Sequence changes in a nanobody directed at a PqqD family protein

The target was a PqqD family protein from Bacillota, or possibly one domain of it: MRLIEDHILRRVHGNVVLVPLSDNETDFKGMIVLNHSGEFVCRMLQQDTNRERLIEGLALEYEMKPEQVAADLDAFLSELDACHILIR

The starting nanobody, numbered sequentially rather than by an antibody scheme, was: QVQLQESGGGLVQAGGSLRLSCAASGRLSIFKLLGWYRQAPGKERELVATIDSDGDTDYADSVRGRFTIARDNAKNTVYLQMNSLNPEDTAVYYCNAIREGRGLGIQFEYWGQGTQVTVSS

Backbone model:
Amino acid sequence: MRLIEDHILRRVHGNVVLVPLSDNETDFKGMIVLNHSGEFVCRMLQQDTNRERLIEGLALEYEMKPEQVAADLDAFLSELDACHILIR
Amino acid sequence: QVQLQESGGGLVQAGGSLRLSCAASGRLSIFKLLGWYRQAPGKERELVATIDSDGDTDYADSVRGRFTIARDNAKNTVYLQMNSLNPEDTAVYYCNAIREGRGLGIQFEYWGQGTQVTVSS
Repeated sequence: MRLIEDHILRRVHGNVVLVPLSDNETDFKGMIVLNHSGEFVCRMLQQDTNRERLIEGLALEYEMKPEQVAADLDAFLSELDACHILIR
Repeated sequence: QVQLQESGGGLVQAGGSLRLSCAASGRLSIFKLLGWYRQAPGKERELVATIDSDGDTDYADSVRGRFTIARDNAKNTVYLQMNSLNPEDTAVYYCNAIREGRGLGIQFEYWGQGTQVTVSS
């Protein structure tokens, strides 16, 4: 899974946002404001990855057990999938 | 997918009034913050007014006392009442909405397409 090419990470006033390229056609016309963990996941999603690698990455980065992060990751991926910006 | 559509823009004489509407395709109750921004030619987009889920409002100094933001949850519509308009209010006005996303503390920010307001002397 990875992000579609039509969305990029940008820094705006100290926040990291996931935004459409200005001249692209997508269903989602807004932007997603990310915290540190959301940014971490979206940077991994710039290349092909999978749920297991994302869980492992988050667990390692934030010194948490995989089961502690799995539900929040699944909810986050579901939000991206609903916006049609996630390629499975 | 949330979509925002502005209406009510147009040409108005200085000193006049205009009411903008922003219709949401979903429930307004999901948004923690709703607002209006504007962008004049050659200028950066600037905040005009916001209203939060508790009904607390905030305004740019340049419009305070002249503009009023309001929400109608039953109609899924946000309004901007603009009184005592002057030529410096000429801009494209954009509706903005922010909701909390699920998981990892994310937020979703939505913008309308904009509506032109032109104030002539």

All structures described here, and every gain or loss in binding, were computed rather than measured.

1. The first candidate carried R102->H in the binder's CDR3, where the arginine had packed against target E79 and formed a salt bridge and a backbone hydrogen bond with it. The variant was predicted to bind the target better, and it became the baseline. Histidine gave up the salt bridge but still hydrogen-bonded to E79 and gained a backbone-to-backbone bond with target F76, while binder L104 now reached target L58. Closer seating of the loop may have compensated for the lost charge pair.

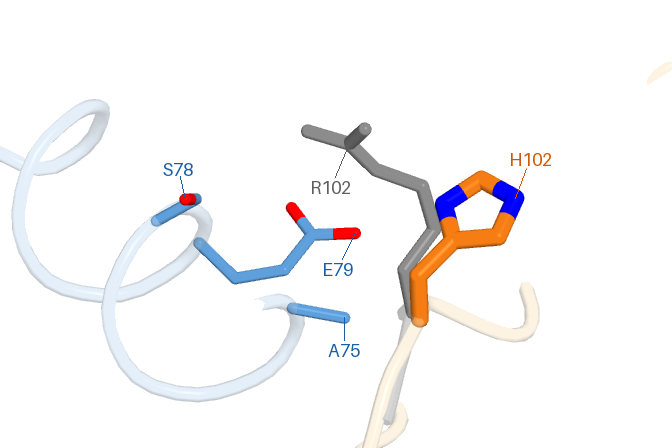
R102->H is shown near target A75, S78 and E79, with the old side chain gray, the new one orange and target residues blue. Dashes in these pictures mark polar contacts in a single prediction; some don't hold up in repeat predictions, and the text doesn't count them.

2. In D54->G/H102->R/G105->N/I106->P, binder D54 in CDR2 had made no steady contact. In CDR3, H102 had bonded to target F76 and E79, G105 had grazed V33 and N35, and I106 had packed on I32, F76 and E79. The model indicated a greatly weakened interface and could not place the candidate reliably. Proline restricts the backbone and may have distorted the loop, although its effect was not isolated.

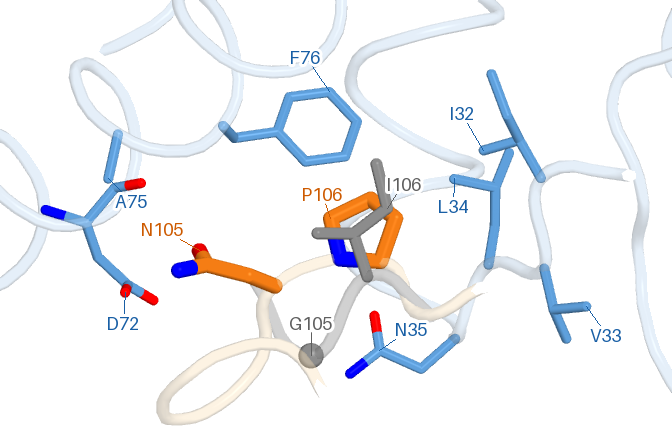
I106->P and G105->N are overlaid on the earlier pose near target I32, V33, N35 and F76.

3. L104->S/Q107->Y/F108->K/Y110->S altered much of the binder's CDR3. L104 had lain among target S37, G38, V41, L58, D72 and F76, and Q107 had paired with the backbone of V33. F108 had rested on I32, E79 and C83, and Y110 on F28. The computed outcome was severe destabilization of the complex, with no dependable pose. Replacing large hydrophobic side chains with polar or charged ones plausibly removed much of the buried surface.

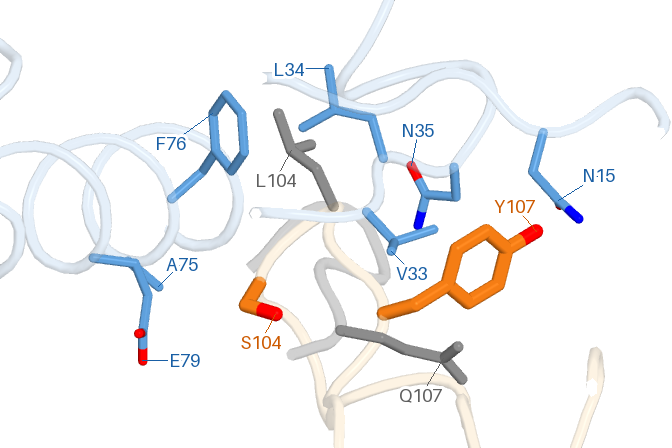
L104->S and Q107->Y are shown near target V33, N35 and F76.

4. G105->N alone replaced a CDR3 glycine that only brushed target V33 and N35. It was expected to make the nanobody a far looser binder than the baseline, and its position on the target became uncertain. Such light contacts did not explain the loss. This version of the loop may have depended on glycine's flexibility.

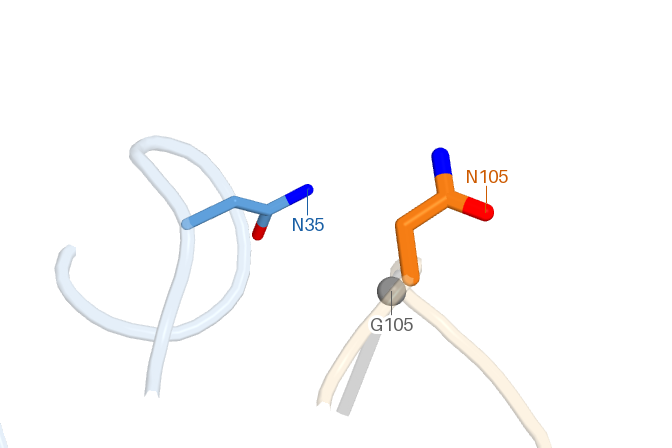
G105->N is shown beside target N35.

5. R99->K/G101->N/L104->I/I106->V lay wholly in CDR3. In the baseline, R99 and G101 scarcely met target E79, whereas L104 and I106 both packed on F76 and its surroundings. The candidate was predicted to reduce affinity sharply, and no convincing pose emerged. The changes look conservative, but isoleucine branches closer to the backbone than leucine, and valine is shorter than isoleucine. Either could have spoiled the packing.

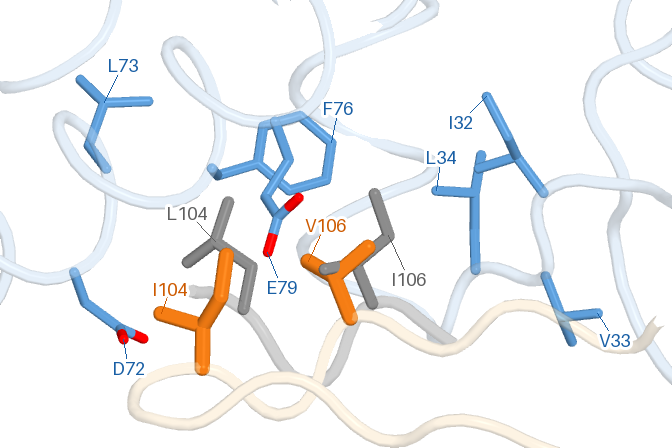
L104->I and I106->V are superimposed on the earlier pose near target I32, D72, L73 and F76.

6. I30->S/H102->E/L104->F/F108->L combined a CDR1 position lacking steady contact with CDR3 residues that had bonded to target E79 (H102), sat between the helices (L104) and packed on I32, E79 and C83 (F108). The variant was expected to bind much more weakly than the baseline. F104 retained leucine's packing partners and added L73, but lost the backbone bond to D72. E102 lost the bond to F76 and put a negative charge beside E79, while L108 touched only I32. Repulsion and thinner packing at 108 were plausible causes, though neither was tested alone.

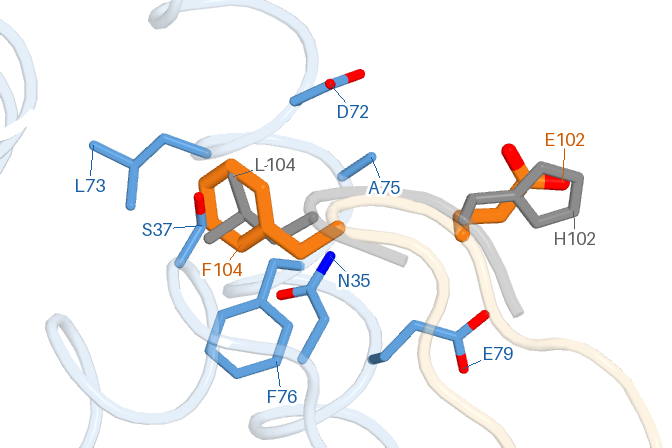
L104->F and H102->E are shown near target D72, L73, A75, F76 and E79.

7. I106->M changed the CDR3 residue lying against target I32, F76 and E79. This variant was predicted to bind less well than the baseline. Methionine reached the same partners, but binder L104 lost its backbone hydrogen bond to target D72. The longer, unbranched side chain may have shifted the loop unfavorably in this sequence context.

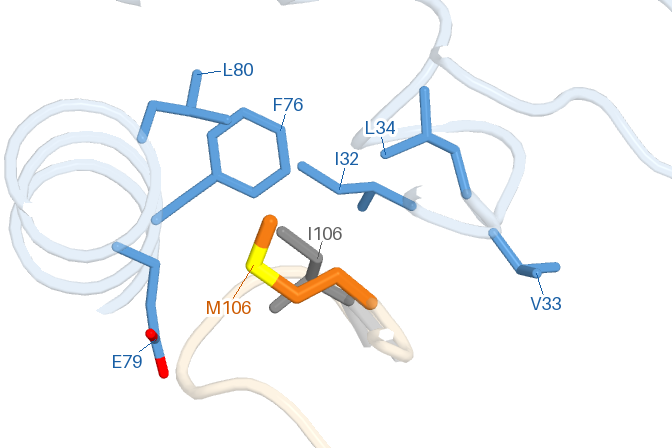
I106->M is shown near target I32, F76 and E79.

8. In G103->P/L104->T/I106->G/E109->Q, binder G103 had lightly touched target D72, A75 and F76, L104 and I106 had packed on F76, and E109 had packed on M31 and paired with its backbone. The modelled interface was much weaker, and no arrangement of the complex was reliable. Threonine and glycine offer far less hydrophobic surface than the residues they replaced, and proline may also have constrained the turn.

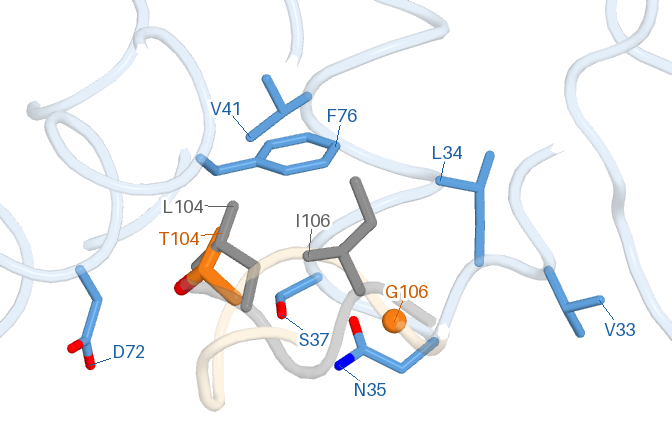
L104->T and I106->G are shown near target V33, N35, V41, D72 and F76.

9. L34->A/D56->S/H102->R/I106->L joined changes in the binder's CDR1 and CDR2, at sites without steady contact, to changes at H102, bonded to target F76 and E79, and I106, packed on I32, F76 and E79. The predicted result was a far less stable complex with no settled binding mode. Arginine had been accommodated in the starting design, so leucine's shape at 106 or an indirect effect of the other changes seemed the likelier cause.

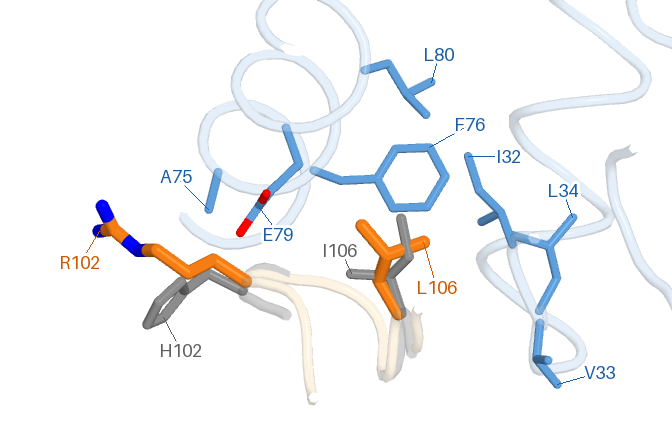
I106->L and H102->R are shown near target I32, A75, F76 and E79.

10. H102->K/G103->W/F108->Y/E109->I changed two CDR3 residues along the target helix bearing F76, as well as F108, which packed on target I32, E79 and C83, and E109, which paired with M31. The candidate was predicted to be a much looser binder than the baseline and could not be positioned with confidence. Tryptophan may have been too bulky where glycine had skirted the helix, and tyrosine's hydroxyl may have suited the site at 108 poorly.

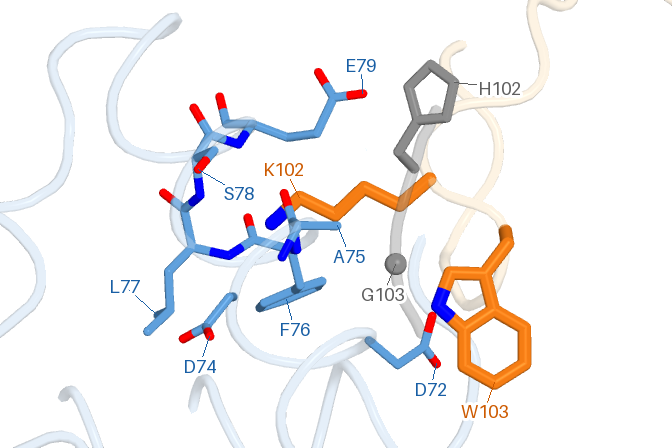
G103->W and H102->K are laid onto the earlier pose near target D72, A75, F76 and E79.

11. In G103->L/L104->I/G105->V/Y110->F, the binder's two glycines had made only glancing contacts on either side of the extensively packed L104, and Y110 had rested on target F28. Affinity was predicted to fall steeply relative to the baseline, and the pose was unresolved. Three consecutive branched side chains may have crowded the turn, although no single change could be blamed.

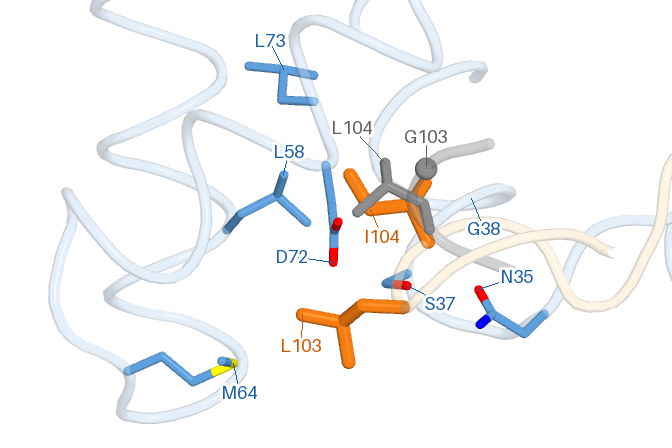
L104->I and G103->L are shown near target N35, S37, G38, L58 and D72.

12. Q107->L replaced a CDR3 residue whose contact was a backbone-to-backbone hydrogen bond with target V33. The variant was expected to show far weaker binding than the baseline, and it yielded no trustworthy pose. Leucine can make the same backbone bond, so the contacts left this result unexplained.

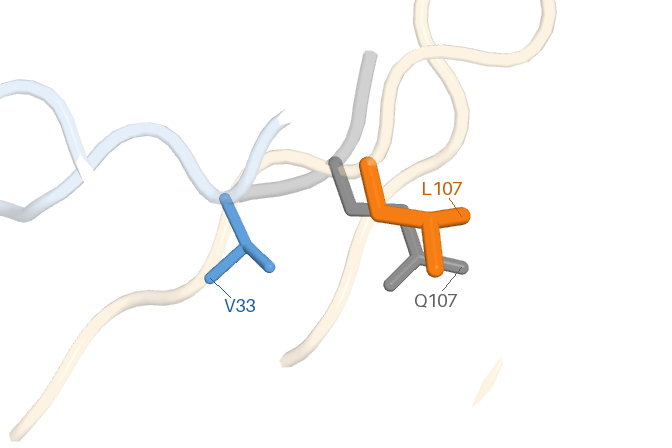
Q107->L is shown beside target V33.

13. D54->G/D58->N/L104->F/E109->V removed two CDR2 aspartates that had no steady contact, and changed L104, seated between the target helices, and E109, paired with target M31. The variant was predicted to bind better and became the new baseline. F104 added packing on L73, while losing V41 and the backbone bond to D72. V109 preserved both the packing and the backbone pairing with M31. The aromatic ring may have filled its site better, valine favors strands, and shedding negative charge may have helped beside an acidic helix. Credit could not be assigned, particularly as F104 had also appeared in candidate 6, which was predicted to be much weaker.

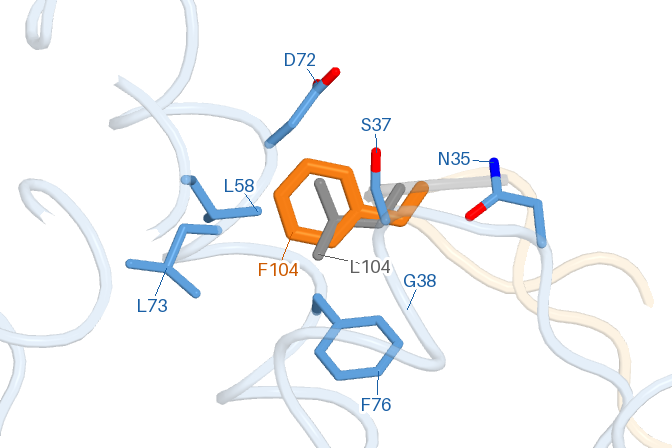
L104->F is shown among target N35, S37, G38, L58, D72, L73 and F76.

14. H102->R/G105->N/I106->M/Q107->L lay wholly in CDR3. Binder H102 had bonded to target F76 and E79, G105 had grazed V33 and N35, I106 had packed on I32, L34, F76 and E79, and Q107 had paired with V33. The modelled interface was stronger, and the candidate became the baseline. R102 lost the F76 bond but restored the E79 salt bridge and hydrogen-bonded to S78. M106 kept isoleucine's partners except L34, while N105 and L107 retained their predecessors' contacts. Each of these last three changes had been unfavorable alone, so their effects apparently depended on one another, on R102 or on the changes inherited from candidate 13.

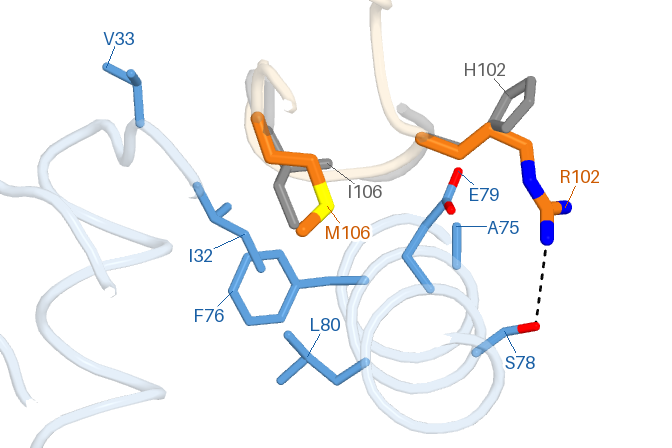
I106->M and H102->R are shown near target I32, F76, S78 and E79.

15. In G101->R/F104->I/F108->N/V109->F, binder G101 had hardly touched target E79, and V109 had paired with M31. F104 had packed on S37, G38, L58, D72, L73 and F76, and F108 on F28, I32, E79 and C83. The computed outcome was a greatly destabilized complex without a credible pose. Losing both aromatic anchors was a plausible cause, especially with a small polar residue at 108.

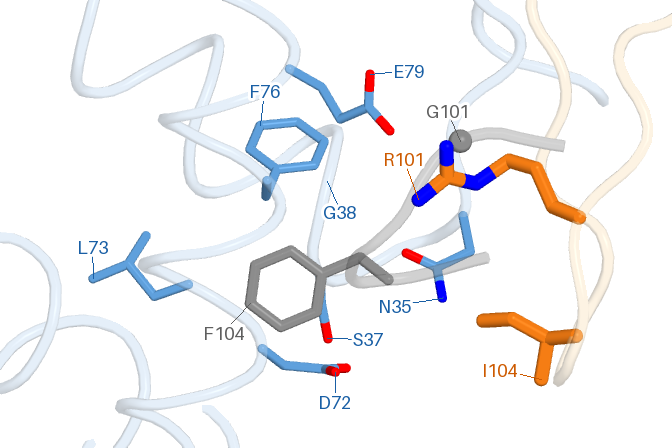
F104->I and G101->R are overlaid on the earlier pose near target N35, D72, L73, F76 and E79.

16. R102->K/G103->L/F104->Y/L107->R changed the CDR3 residues that had bridged to target E79, brushed A75, packed between the helices and paired with V33, respectively. It was expected to give a far looser binder than the baseline, and its placement was ambiguous. Tyrosine may have buried an unpartnered hydroxyl, or leucine may have crowded the helix at 103, but these effects were not separated.

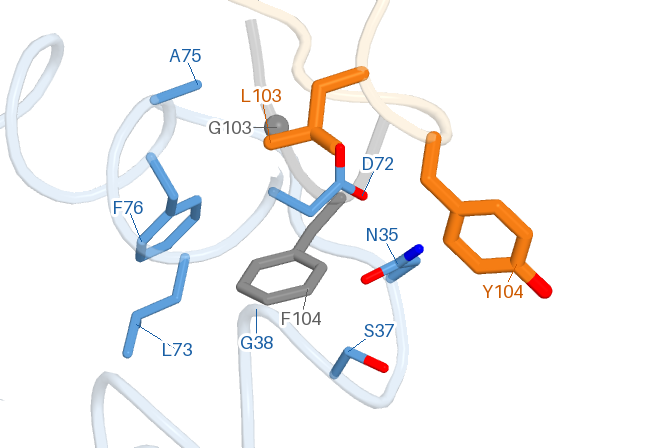
F104->Y and G103->L are superimposed on the earlier pose near target N35, D72, L73, A75 and F76.

17. E100->R/F104->L/M106->I/V109->E changed one CDR3 residue without steady contact and restored the starting residues at three others, which had packed on target F76 (F104 and M106) and M31 (V109). Affinity was predicted to drop greatly, and no reliable placement was found. All three restored residues had served in earlier baselines, so they may have been incompatible with N105 and L107, although R100 could also have been responsible.

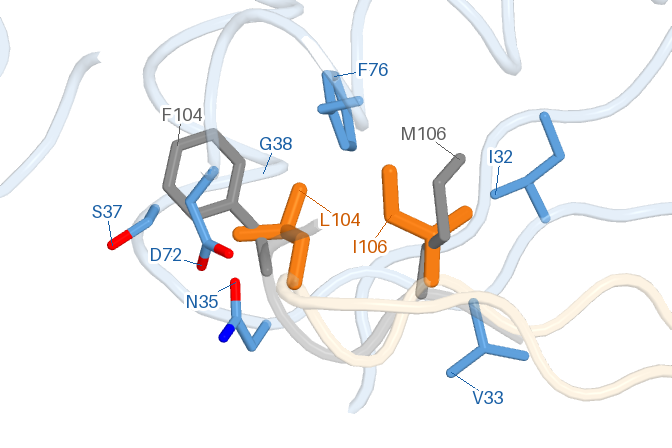
F104->L and M106->I are laid onto the earlier pose near target I32, N35, D72 and F76.

18. F104->T alone replaced the binder ring that packed between the target helices, at a position with backbone hydrogen bonds to N35 and D72. The variant was expected to bind far more weakly than the baseline, and it lacked a well-defined pose. Threonine was probably too short and polar to fill the site, and this isolated change supported the role of position 104 as an anchor.

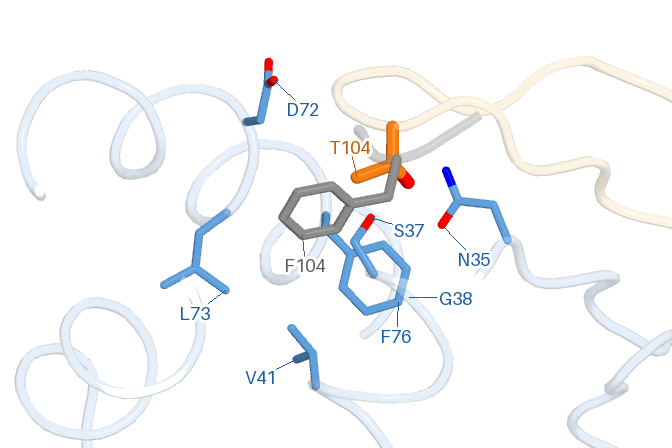
F104->T is shown among target N35, S37, G38, V41, D72, L73 and F76.

The best design was candidate 14, which was predicted to bind far better than the start, with moderate confidence in its interface. It carried D54->G/D58->N/L104->F/G105->N/I106->M/Q107->L/E109->V, and position 102 had returned to arginine. Its sequence was: QVQLQESGGGLVQAGGSLRLSCAASGRLSIFKLLGWYRQAPGKERELVATIDSGGDTNYADSVRGRFTIARDNAKNTVYLQMNSLNPEDTAVYYCNAIREGRGFNMLFVYWGQGTQVTVSS

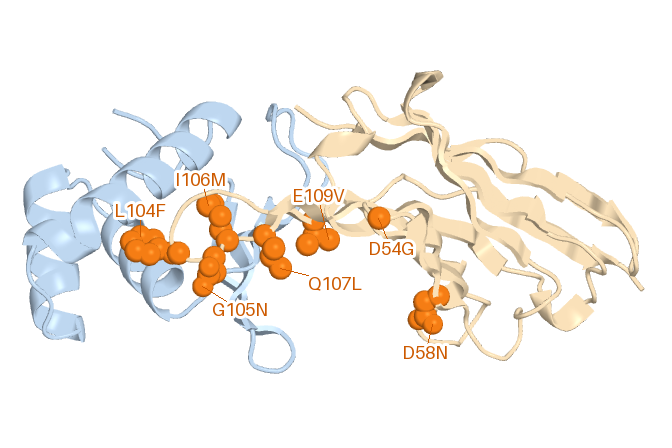
The final complex is shown with the target pale blue, the binder pale orange and side chains differing from the start as orange spheres.

The predictions favored an interface carried almost entirely by CDR3. Binder position 104 called for a large hydrophobic side chain, leucine or, in the best design, phenylalanine, reaching target L58 and F76. Position 106 suited isoleucine or methionine against I32 and F76, depending on its neighbors. Every baseline kept F108 on I32 and C83, and Y110 on F28. Positions 107 and 109 paired through their backbones with the target strand at V33 and M31, ending as leucine and valine. Target E79 was best met by arginine or histidine at 102, with a further salt bridge from R99 in the best design.

The predictions disfavored small or polar residues at 104. Isoleucine there, replacement of G103 or F108, proline in the loop and an acidic residue at 102 also accompanied large losses, though only in combination with other changes. Positions 105 to 107 were best judged together with the rest of the loop, since changes that lowered predicted affinity singly were all present in the best design.